The target was a bacterial methylmalonyl-CoA epimerase, an enzyme that interconverts the two epimers of methylmalonyl-CoA. The site centred on a helix near the N-terminus, the following loop and the adjoining strands.

Target sequence: MIKIEHIGIAVKNLENSNQLFAKLFNQSPYKLEMVASEGVSTSFFQIGDNKIELLEATNEESPIYKFIEKKGEGIHHIAFDVKDIQQEMERLKNEGFILLNEIPKKGADNKLVCFLHPKTTNGVLIELCQEILEA

Starting antibody Fv: VH: EVQLVQSGAEVKKPGSSVKVSCKASGGTFSDYAISWVRQAPGQGLEWMGVIIPRDGLTNYAQKFQGRVTITADESTSTAYMELSSLRSEDTAVYYCARSIDYAVRLDSWGQGTLVTVSS VL: NFMLTQPHSVSESPGKTVTISCTRSSGNILGMPIQWYQQRPGSAPTTVIYENNKRPSGVPDRFSGSIDSSSNSASLTISGLKTEDEADYYCQSVDGSSGVVVFGGGTKLTVL

Predicted structure:
């Protein structure tokens, strides 16, 4: 793993939370991404070499909606940047971690992603992410 | 560089519909969003809505909800805006504009299409 | 949603500096980034500032953007005014939850 790439925070209202976190960081989010297939809207803040992502559910099928209904607003996941996501997935599977995806999926921010089941990571949802490089 | 070329001017009767096209060249069409923005004579810019061609996500300004339909054809790299039930107040120049995020930064604009609605 | 309010017109002499304000009616101005567009008569708008204070390639450094949190406003500042700067200027932002794009009413800049 190279670094913490981002921390994802589940929020009820993205506009209100953008204002709260913008005051905290003294900067605006630099990007908004809306992904209908994932049922989320995401704001991105660049904090040094790392990012903070605020995630609002756009429908009740969203994993963010379900998270908030069960646990309230808060940290949803921690994502780690990896050099080779396939190799890292195989290594972690061999170490006894449970992968929620058998193959990498396209996620937000032009990343390939894989999630680890939180039961093998002390209840913390862990994401592996790798930048998609285009020629 | 992304370039946006729109269809030509149109004259319409009240109660009819208009469909304006916006052909994009450059960049990867599925990776960006196309907004439609209109400007009545002597007036300011008014956002109508957006499409993200990758997944067909659309969002419309409340004022136009129910009258506007925005579509995209990835095979031709073309977005379309259709406005129905036209009124004289819909006389405007209609622009398409591209963003590489949802619609935060509109960094490339088409040349504009004049739609005149007259009885 | 919120409104962005601009002065209707501003004027200043060549070589001088002008500032155009953009005040957000509700919610913090920092909540989403502010863009500024220039529109000359008969032409499509072009971006002169994005992400509050960044300039696209080809935009002169005499154009600058800033945020004033105490007045809940953004400003476009043009120094060393030239007659070619005479245009309409629009600020723009987005409501982060609804995804609605908001333009200011526009400001006519006259260079006398």
């Amino acid at each position: 793993m190279i670094k913490i790439e981002h921390i994802g925070i589940a929020v009820k209202n993205l506009e209100n939370s953008n204002q709260l976190f913008a005051k905290l960081f003294n900067q605006s989010p630099y990007k908004l991404e809306m992904v209908a297939s994932e049922g989320v809207s995401t704001s991105f803040f660049q904090i040094g070499d790392n990012k903070i992502e605020l995630l609002e559910a756009t429908n009740e099928e969203s994993p963010i909606y379900k998270f908030i209904e069960k646990k309230g607003e808060g940290i949803h996941h921690i994502a780690f940047d990896v050099k080779d996501i396939q190799q890292e997935m195989e290594r972690l599977k061999n170490e006894g971690f449970i992968l929620l995806n058998e193959i990498p999926k396209k996620g937000a921010d032009n990343k390939l992603v894989c999630f680890l089941h939180p039961k093998t990571t002390n209840g913390v949802l862990i994401e592996l992410c790798q930048e998609i490089l285009e020629a | 560089e992304v370039q946006l070329v729109q269809s030509g001017a149109e004259v319409k009767k009240p109660g009819s519909s208009v469909k304006v096209s916006c052909k994009a060249s450059g960049g990867t069409f599925s990776d960006y969003a196309i907004s439609w923005v209109r400007q009545a004579p002597g007036q300011g810019l008014e956002w109508m809505g957006v499409i993200i061609p990758r997944d067909g996500l659309t969002n419309y300004a409340q004022k136009f909800q129910g009258r506007v339909t925005i579509t995209a054809d990835e095979s031709t790299s073309t977005a379309y805006m259709e406005l129905s039930s036209l009124r004289s107040e819909d006389t405007a120049v209609y622009y398409c504009a591209r963003s590489i995020d949802y619609a935060v930064r509109l960094d490339s604009w088409g040349q504009g299409t004049l739609v005149t609605v007259s009885s | 949603n919120f409104m962005l309010t601009q002065p209707h017109s501003v004027s200043e002499s060549p070589g001088k500096t002008v500032t155009i304000s953009c005040t957000r009616s509700s919610g913090n101005i920092l909540g989403m980034p502010i863009q500024w567009y220039q529109q000359r008569p008969g032409s499509a708008p072009t971006t002169v500032i994005y992400e509050n204070n960044k300039r696209p390639s080809g935009v002169p450094d005499r154009f600058s953007g800033s945020i004033d949190s105490s007045s809940n406003s953004a400003s476009l500042t043009i120094s060393g005014l030239k007659t070619e700067d005479e245009a309409d200027y629009y600020c723009q932002s987005v409501d982060g939850s609804s995804g609605v794009v908001v333009f200011g009413g526009g400001t006519k800049l006259t260079v006398l």

All structures and outcomes were computed, so every statement about binding reflects a prediction rather than a measurement. Binder residues are marked HC (heavy chain) or LC (light chain), and unmarked residues belong to the target. Numbering is sequential along each chain.

In the starting model, the LC loops lay against Glu15 and Gln19 of the helix and against Ser28, while HC Tyr102 formed a backbone hydrogen bond with Leu32 and covered Leu32 and Met34. Each mutant was built from, and compared with, the best design so far, termed the reference.

LC p.Gly99Lys, in CDR-L3, improved the modelled interface. Glycine had only grazed Met34, whereas lysine lay across Leu32 and Met34 and formed a salt bridge with Glu56. A long aliphatic stem with a charged tip probably suited this hydrophobic patch and its polar rim. Although LC Ser97 lost hydrogen bonds to Leu14, Glu15 and Glu56, the mutant became the reference.

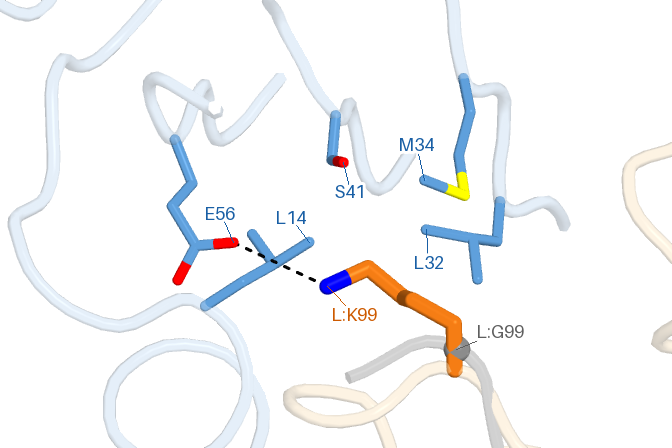
LC p.Gly99Lys near Leu32, Met34 and Glu56, with the old side chain in gray, the new in orange and target residues in blue. Dashes in these pictures mark polar contacts in a single prediction; the text goes by what most predictions agree on, which may be fewer bonds.

For HC p.Asp31Arg with LC p.Gly96Ala, the predicted effect was positive. In CDR-H1, an aspartate close to the like-charged Glu134 gave way to an arginine that formed a salt bridge with it and touched Asn110. In CDR-L3, alanine kept the backbone hydrogen bond to Glu15 and added packing against it. Either substitution could have contributed, and both were carried forward.

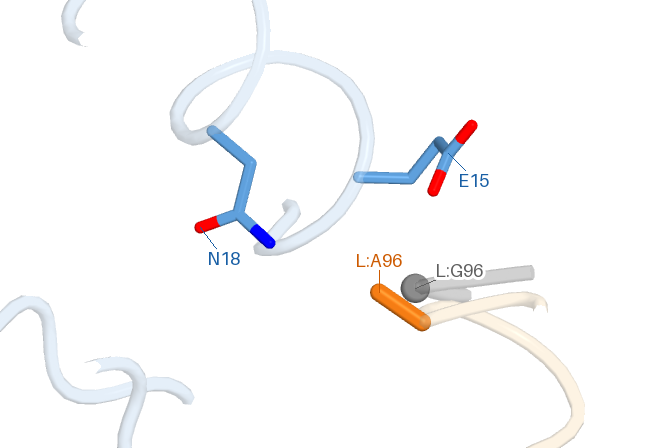
LC p.Gly96Ala beside target Glu15 and Asn18.

The CDR-L1 pair LC p.Gly27Leu and LC p.Gly31Thr was expected to enhance affinity. The glycines had offered only a glancing contact with Gln19 and a backbone hydrogen bond to Asn18. Leucine now rested on Glu15 and Gln19, and threonine on Glu15, Asn18 and Gln19, while other LC residues gained contacts with Leu14, Lys23 and Asn26. The added side chains apparently filled space along the helix, and this mutant became the reference.

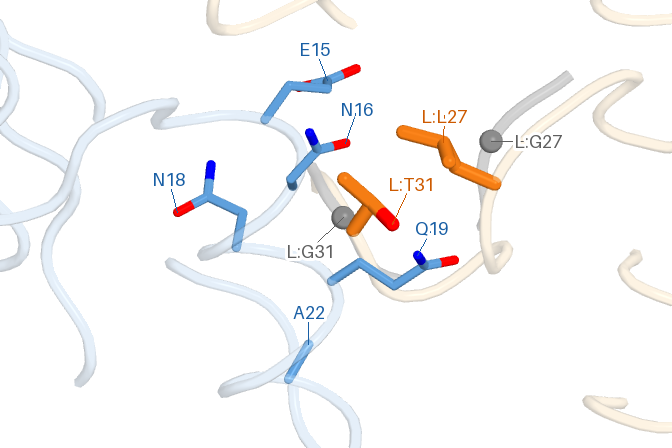
LC p.Gly27Leu and LC p.Gly31Thr with target Glu15, Asn18 and Gln19.

HC p.Arg54Ser and HC p.Asp55Ala, in CDR-H2, left the modelled interface about as good as before. Neither arginine nor serine engaged the target steadily, and alanine merely loosened the aspartate's contact with Ala36. These side chains seemed peripheral, and the reference was retained.

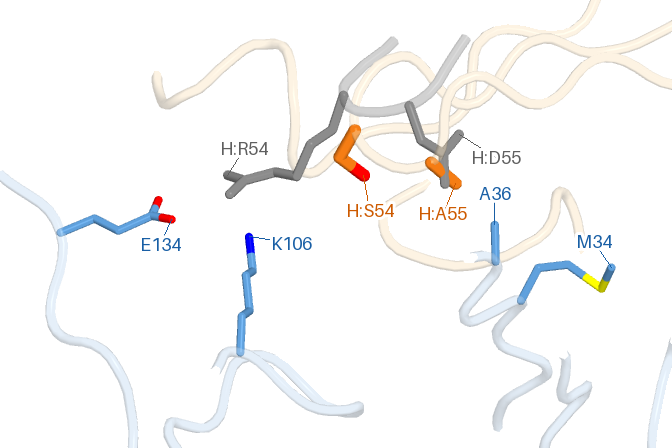
HC p.Arg54Ser and HC p.Asp55Ala with target Met34, Ala36 and Lys106.

With LC p.Met32Asp and LC p.Glu51Tyr, the modelled interface deteriorated sharply. The CDR-L1 methionine had lightly touched Glu15, Asn18, Ser28, Pro29 and Leu32, and the CDR-L2 glutamate had rested on Tyr30. No reliable binding mode emerged for the mutant, so a penalty for burying a carboxylate near Glu15 remained conjecture.

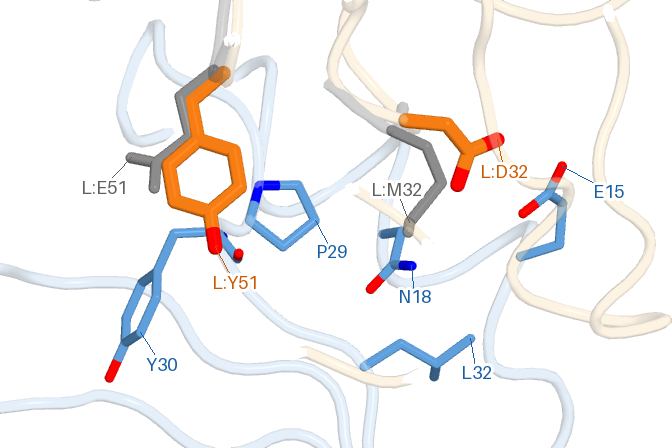
LC p.Met32Asp and LC p.Glu51Tyr laid onto the reference pose, near target Glu15, Tyr30 and Leu32.

LC p.Ser97Ile had a strongly negative predicted effect. Serine had hydrogen-bonded to the backbone of Glu15, whereas isoleucine could only lean against that residue. The adjacent LC Ala96 also lost its hydrogen bond to Glu15 and its contacts with Leu14 and Leu32, suggesting that a small polar side chain helped to seat CDR-L3 at the start of the helix.

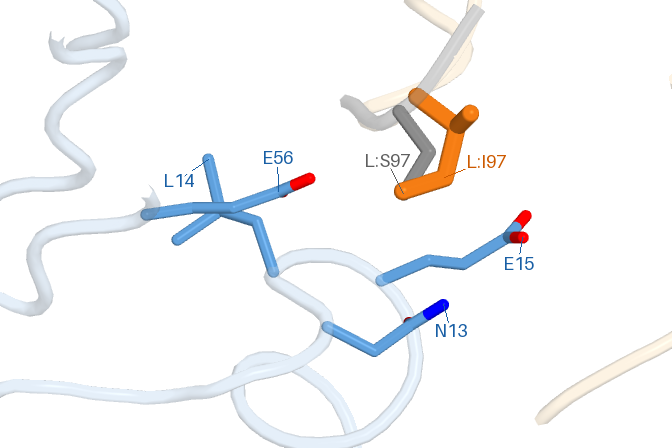
LC p.Ser97Ile among target Asn13, Leu14, Glu15 and Glu56.

Combining LC p.Thr31Ser with the reversion LC p.Lys99Gly was expected to reduce affinity greatly. Serine made a backbone hydrogen bond to Asn18 but, of threonine's packing partners, kept only Gln19. Glycine gave up the lysine's cover of Leu32 and Met34, along with the hydrogen bond to Ser41 that it made in the reference. The result agreed with the earlier benefit of lysine, although the two losses could not be separated.

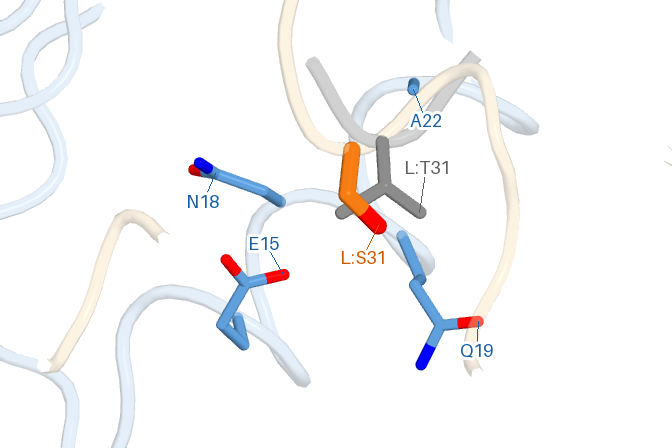
LC p.Thr31Ser facing target Glu15, Asn18 and Gln19.

LC p.Met32Pro alone made the modelled interface deteriorate severely, and the mutant could not be placed on the target with confidence. The methionine's light contacts did not explain so large an effect. It may have supported the shape of CDR-L1, which proline, with its constrained backbone, could have distorted.

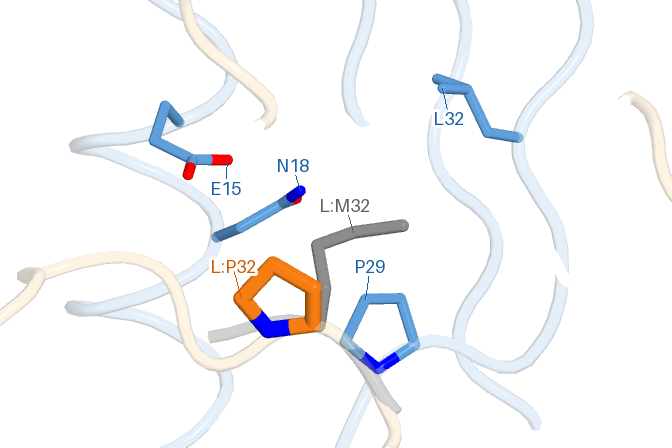
LC p.Met32Pro laid onto the reference pose, near target Asn18, Pro29 and Leu32.

The predicted effect of HC p.Arg54Tyr with LC p.Met32Gly was strongly negative, and again no dependable complex was obtained. The arginine had lacked a steady partner, and every replacement of LC Met32 had accompanied a similar collapse. Loss of the methionine was therefore the likelier cause, though it was not isolated here.

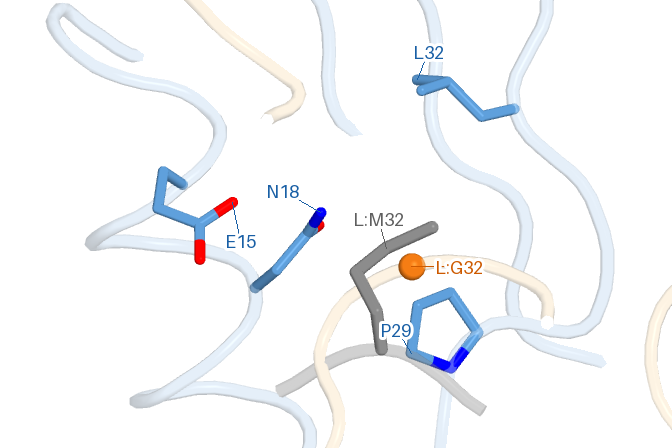
LC p.Met32Gly with target Glu15, Asn18, Pro29 and Leu32.

HC p.Ser30Asp with HC p.Tyr102Phe was expected to leave affinity essentially unchanged. The aspartate only brushed Lys106, from a position that had made no steady contact. In CDR-H3, phenylalanine preserved the backbone pairing with Leu32 and the packing against Leu32 and Met34, so the tyrosine hydroxyl appeared dispensable. Neither substitution was adopted.

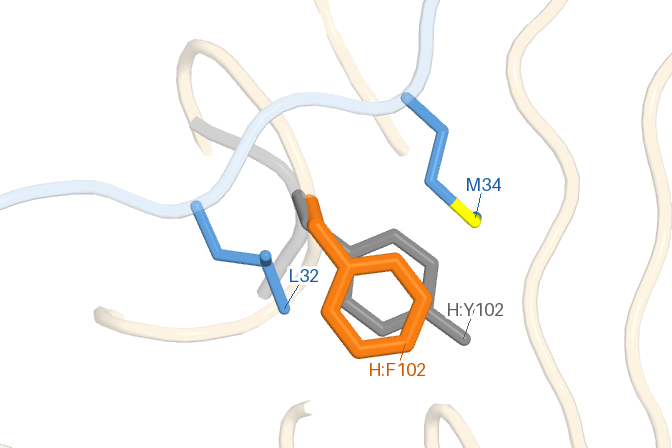
HC p.Tyr102Phe against target Leu32 and Met34.

Under the double reversion LC p.Leu27Gly and LC p.Ala96Gly, the modelled interface deteriorated. Leucine's packing against Glu15 and Gln19 disappeared, as did alanine's against Leu14, Glu15 and Leu32, although the backbone hydrogen bond at LC 96 survived. Polar contacts were also lost elsewhere, including the salt bridge from HC Arg31 to Glu134. Reduced packing and greater loop flexibility were both plausible causes.

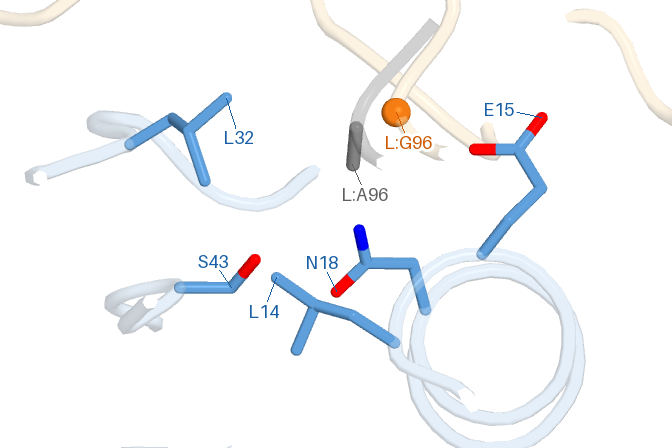
LC p.Ala96Gly near target Leu14, Glu15 and Leu32.

HC p.Asp55Ser together with LC p.Ala96Tyr was expected to reduce affinity substantially. The aspartate had touched Ala36 and the alanine had fitted among Leu14, Glu15 and Leu32, but the mutant's placement was too uncertain to assign contacts. Since alanine had been tolerated at HC 55, crowding by the tyrosine ring was the more probable explanation.

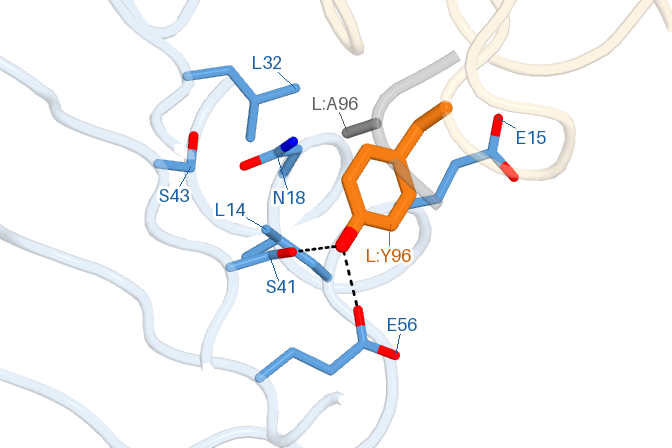
LC p.Ala96Tyr amid target Leu14, Glu15, Leu32 and Ser43.

On its own, LC p.Ala96Gly had a neutral predicted effect, and the reference kept its alanine. Glycine lost the methyl group's packing but retained the backbone hydrogen bond to Glu15, while LC Met32 settled against Leu32. Small size thus seemed to matter more than the methyl group, which pointed to the loss of LC Leu27 as the main cost of the double reversion.

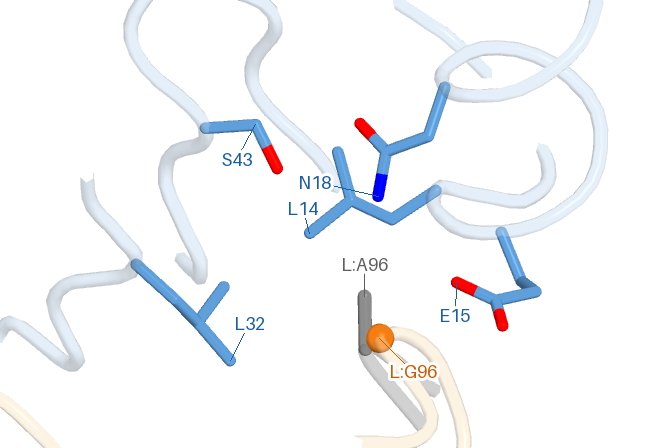
LC p.Ala96Gly with target Leu14, Glu15, Asn18 and Leu32.

For LC p.Leu27Ile, the predicted effect was negative. Isoleucine scarcely reached Glu15 and Gln19, on which leucine had rested, and despite some gains nearby, LC Asn28 lost its packing against Lys23 and LC Thr31 against Glu15. Hydrophobicity alone appeared insufficient: leucine, branching farther from the backbone, probably reached the helix as neither isoleucine nor glycine could.

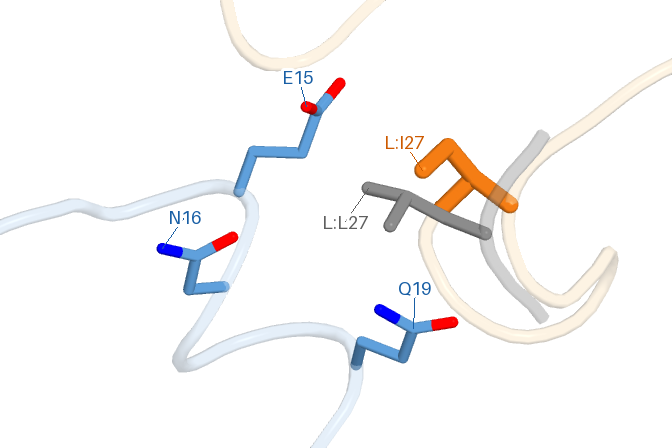
LC p.Leu27Ile beside target Glu15, Asn16 and Gln19.

Pairing HC p.Arg54Lys with LC p.Glu51Tyr caused the modelled interface to deteriorate. Unlike the arginine, the new lysine met the target, at the like-charged Lys106. Tyrosine maintained contact with Tyr30 and added a hydrogen bond to its backbone, while LC Ala96 lost its packing against Leu32. Charge repulsion was a reasonable explanation, but a cost from the tyrosine could not be excluded.

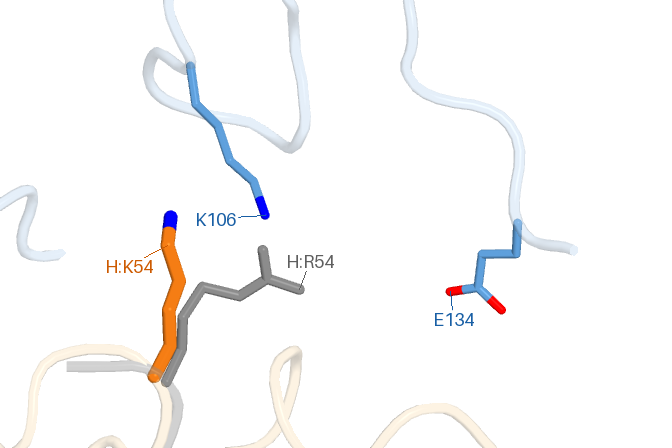
HC p.Arg54Lys near target Lys106 and Glu134.

LC p.Lys99Tyr was expected to reduce affinity. Tyrosine still covered Leu32 and Met34, and it hydrogen-bonded to the Leu32 backbone instead of Ser41. However, HC Tyr102 exchanged its packing against Leu32 and Met34 for Glu33, and HC Asp101 lost contact with Lys31. The ring seemed to compete with CDR-H3 for a patch that the slimmer lysine had shared.

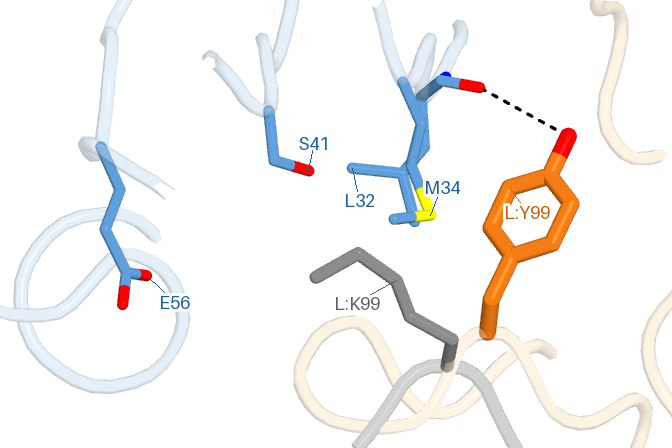
LC p.Lys99Tyr with target Leu32, Met34, Ser41 and Glu56.

With HC p.Asp101Ile and LC p.Thr31Ser, the predicted effect was strongly negative. Isoleucine gave up the aspartate's contact with Lys31 and only skimmed Leu32. Serine formed hydrogen bonds to Glu15 and Asn18 but no longer packed against Glu15, and the salt bridge from HC Arg31 to Glu134 was lost. Both mutants carrying this serine also lost the contact between LC Leu30 and Asn26, hinting that threonine helped to position CDR-L1, although the serine was never tested alone.

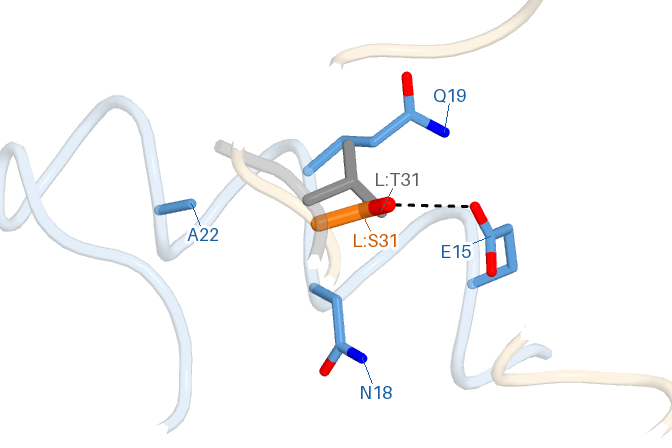
LC p.Thr31Ser alongside target Glu15, Asn18, Gln19 and Ala22.

The best design overall was therefore the third mutant, which carried HC p.Asp31Arg, LC p.Gly27Leu, LC p.Gly31Thr, LC p.Gly96Ala and LC p.Gly99Lys. Its interface was modelled with confidence and was far better than that of the starting Fv.

Final sequence: VH: EVQLVQSGAEVKKPGSSVKVSCKASGGTFSRYAISWVRQAPGQGLEWMGVIIPRDGLTNYAQKFQGRVTITADESTSTAYMELSSLRSEDTAVYYCARSIDYAVRLDSWGQGTLVTVSS VL: NFMLTQPHSVSESPGKTVTISCTRSSLNILTMPIQWYQQRPGSAPTTVIYENNKRPSGVPDRFSGSIDSSSNSASLTISGLKTEDEADYYCQSVDASSKVVVFGGGTKLTVL

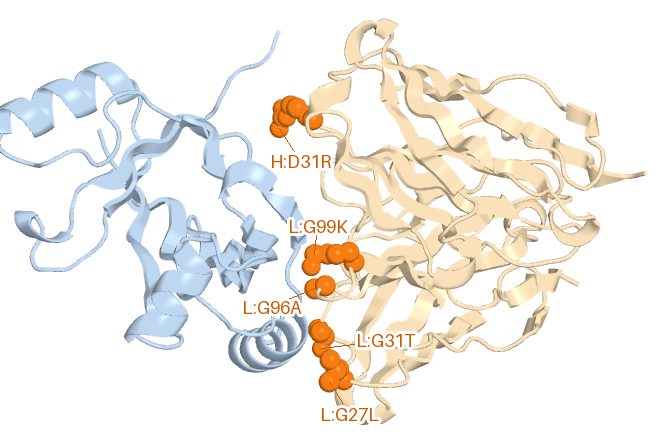
The final complex, with the target in pale blue, the binder in pale orange and the side chains that differ from the start as orange spheres.

Taken together, the predictions favored a binder that covered both the helix around Glu15 and Gln19 and the hydrophobic patch of Leu32 and Met34. Along the helix, they favored leucine at LC 27, probably threonine at LC 31, a very small residue at LC 96 and a hydrogen-bonding serine at LC 97, with LC Met32 preserved despite its sparse contacts. At the patch, they favored tyrosine or phenylalanine at HC 102 beside a slender lysine at LC 99. Arginine at HC 31 opposite Glu134 and aspartate at HC 101 beside Lys31 were supported only by paired substitutions. The features to avoid, on this computed evidence, were bulky side chains at LC 96 and LC 97, glycine or isoleucine at LC 27, glycine or a competing ring at LC 99 and, more tentatively, like charges placed against Lys106 or Glu134.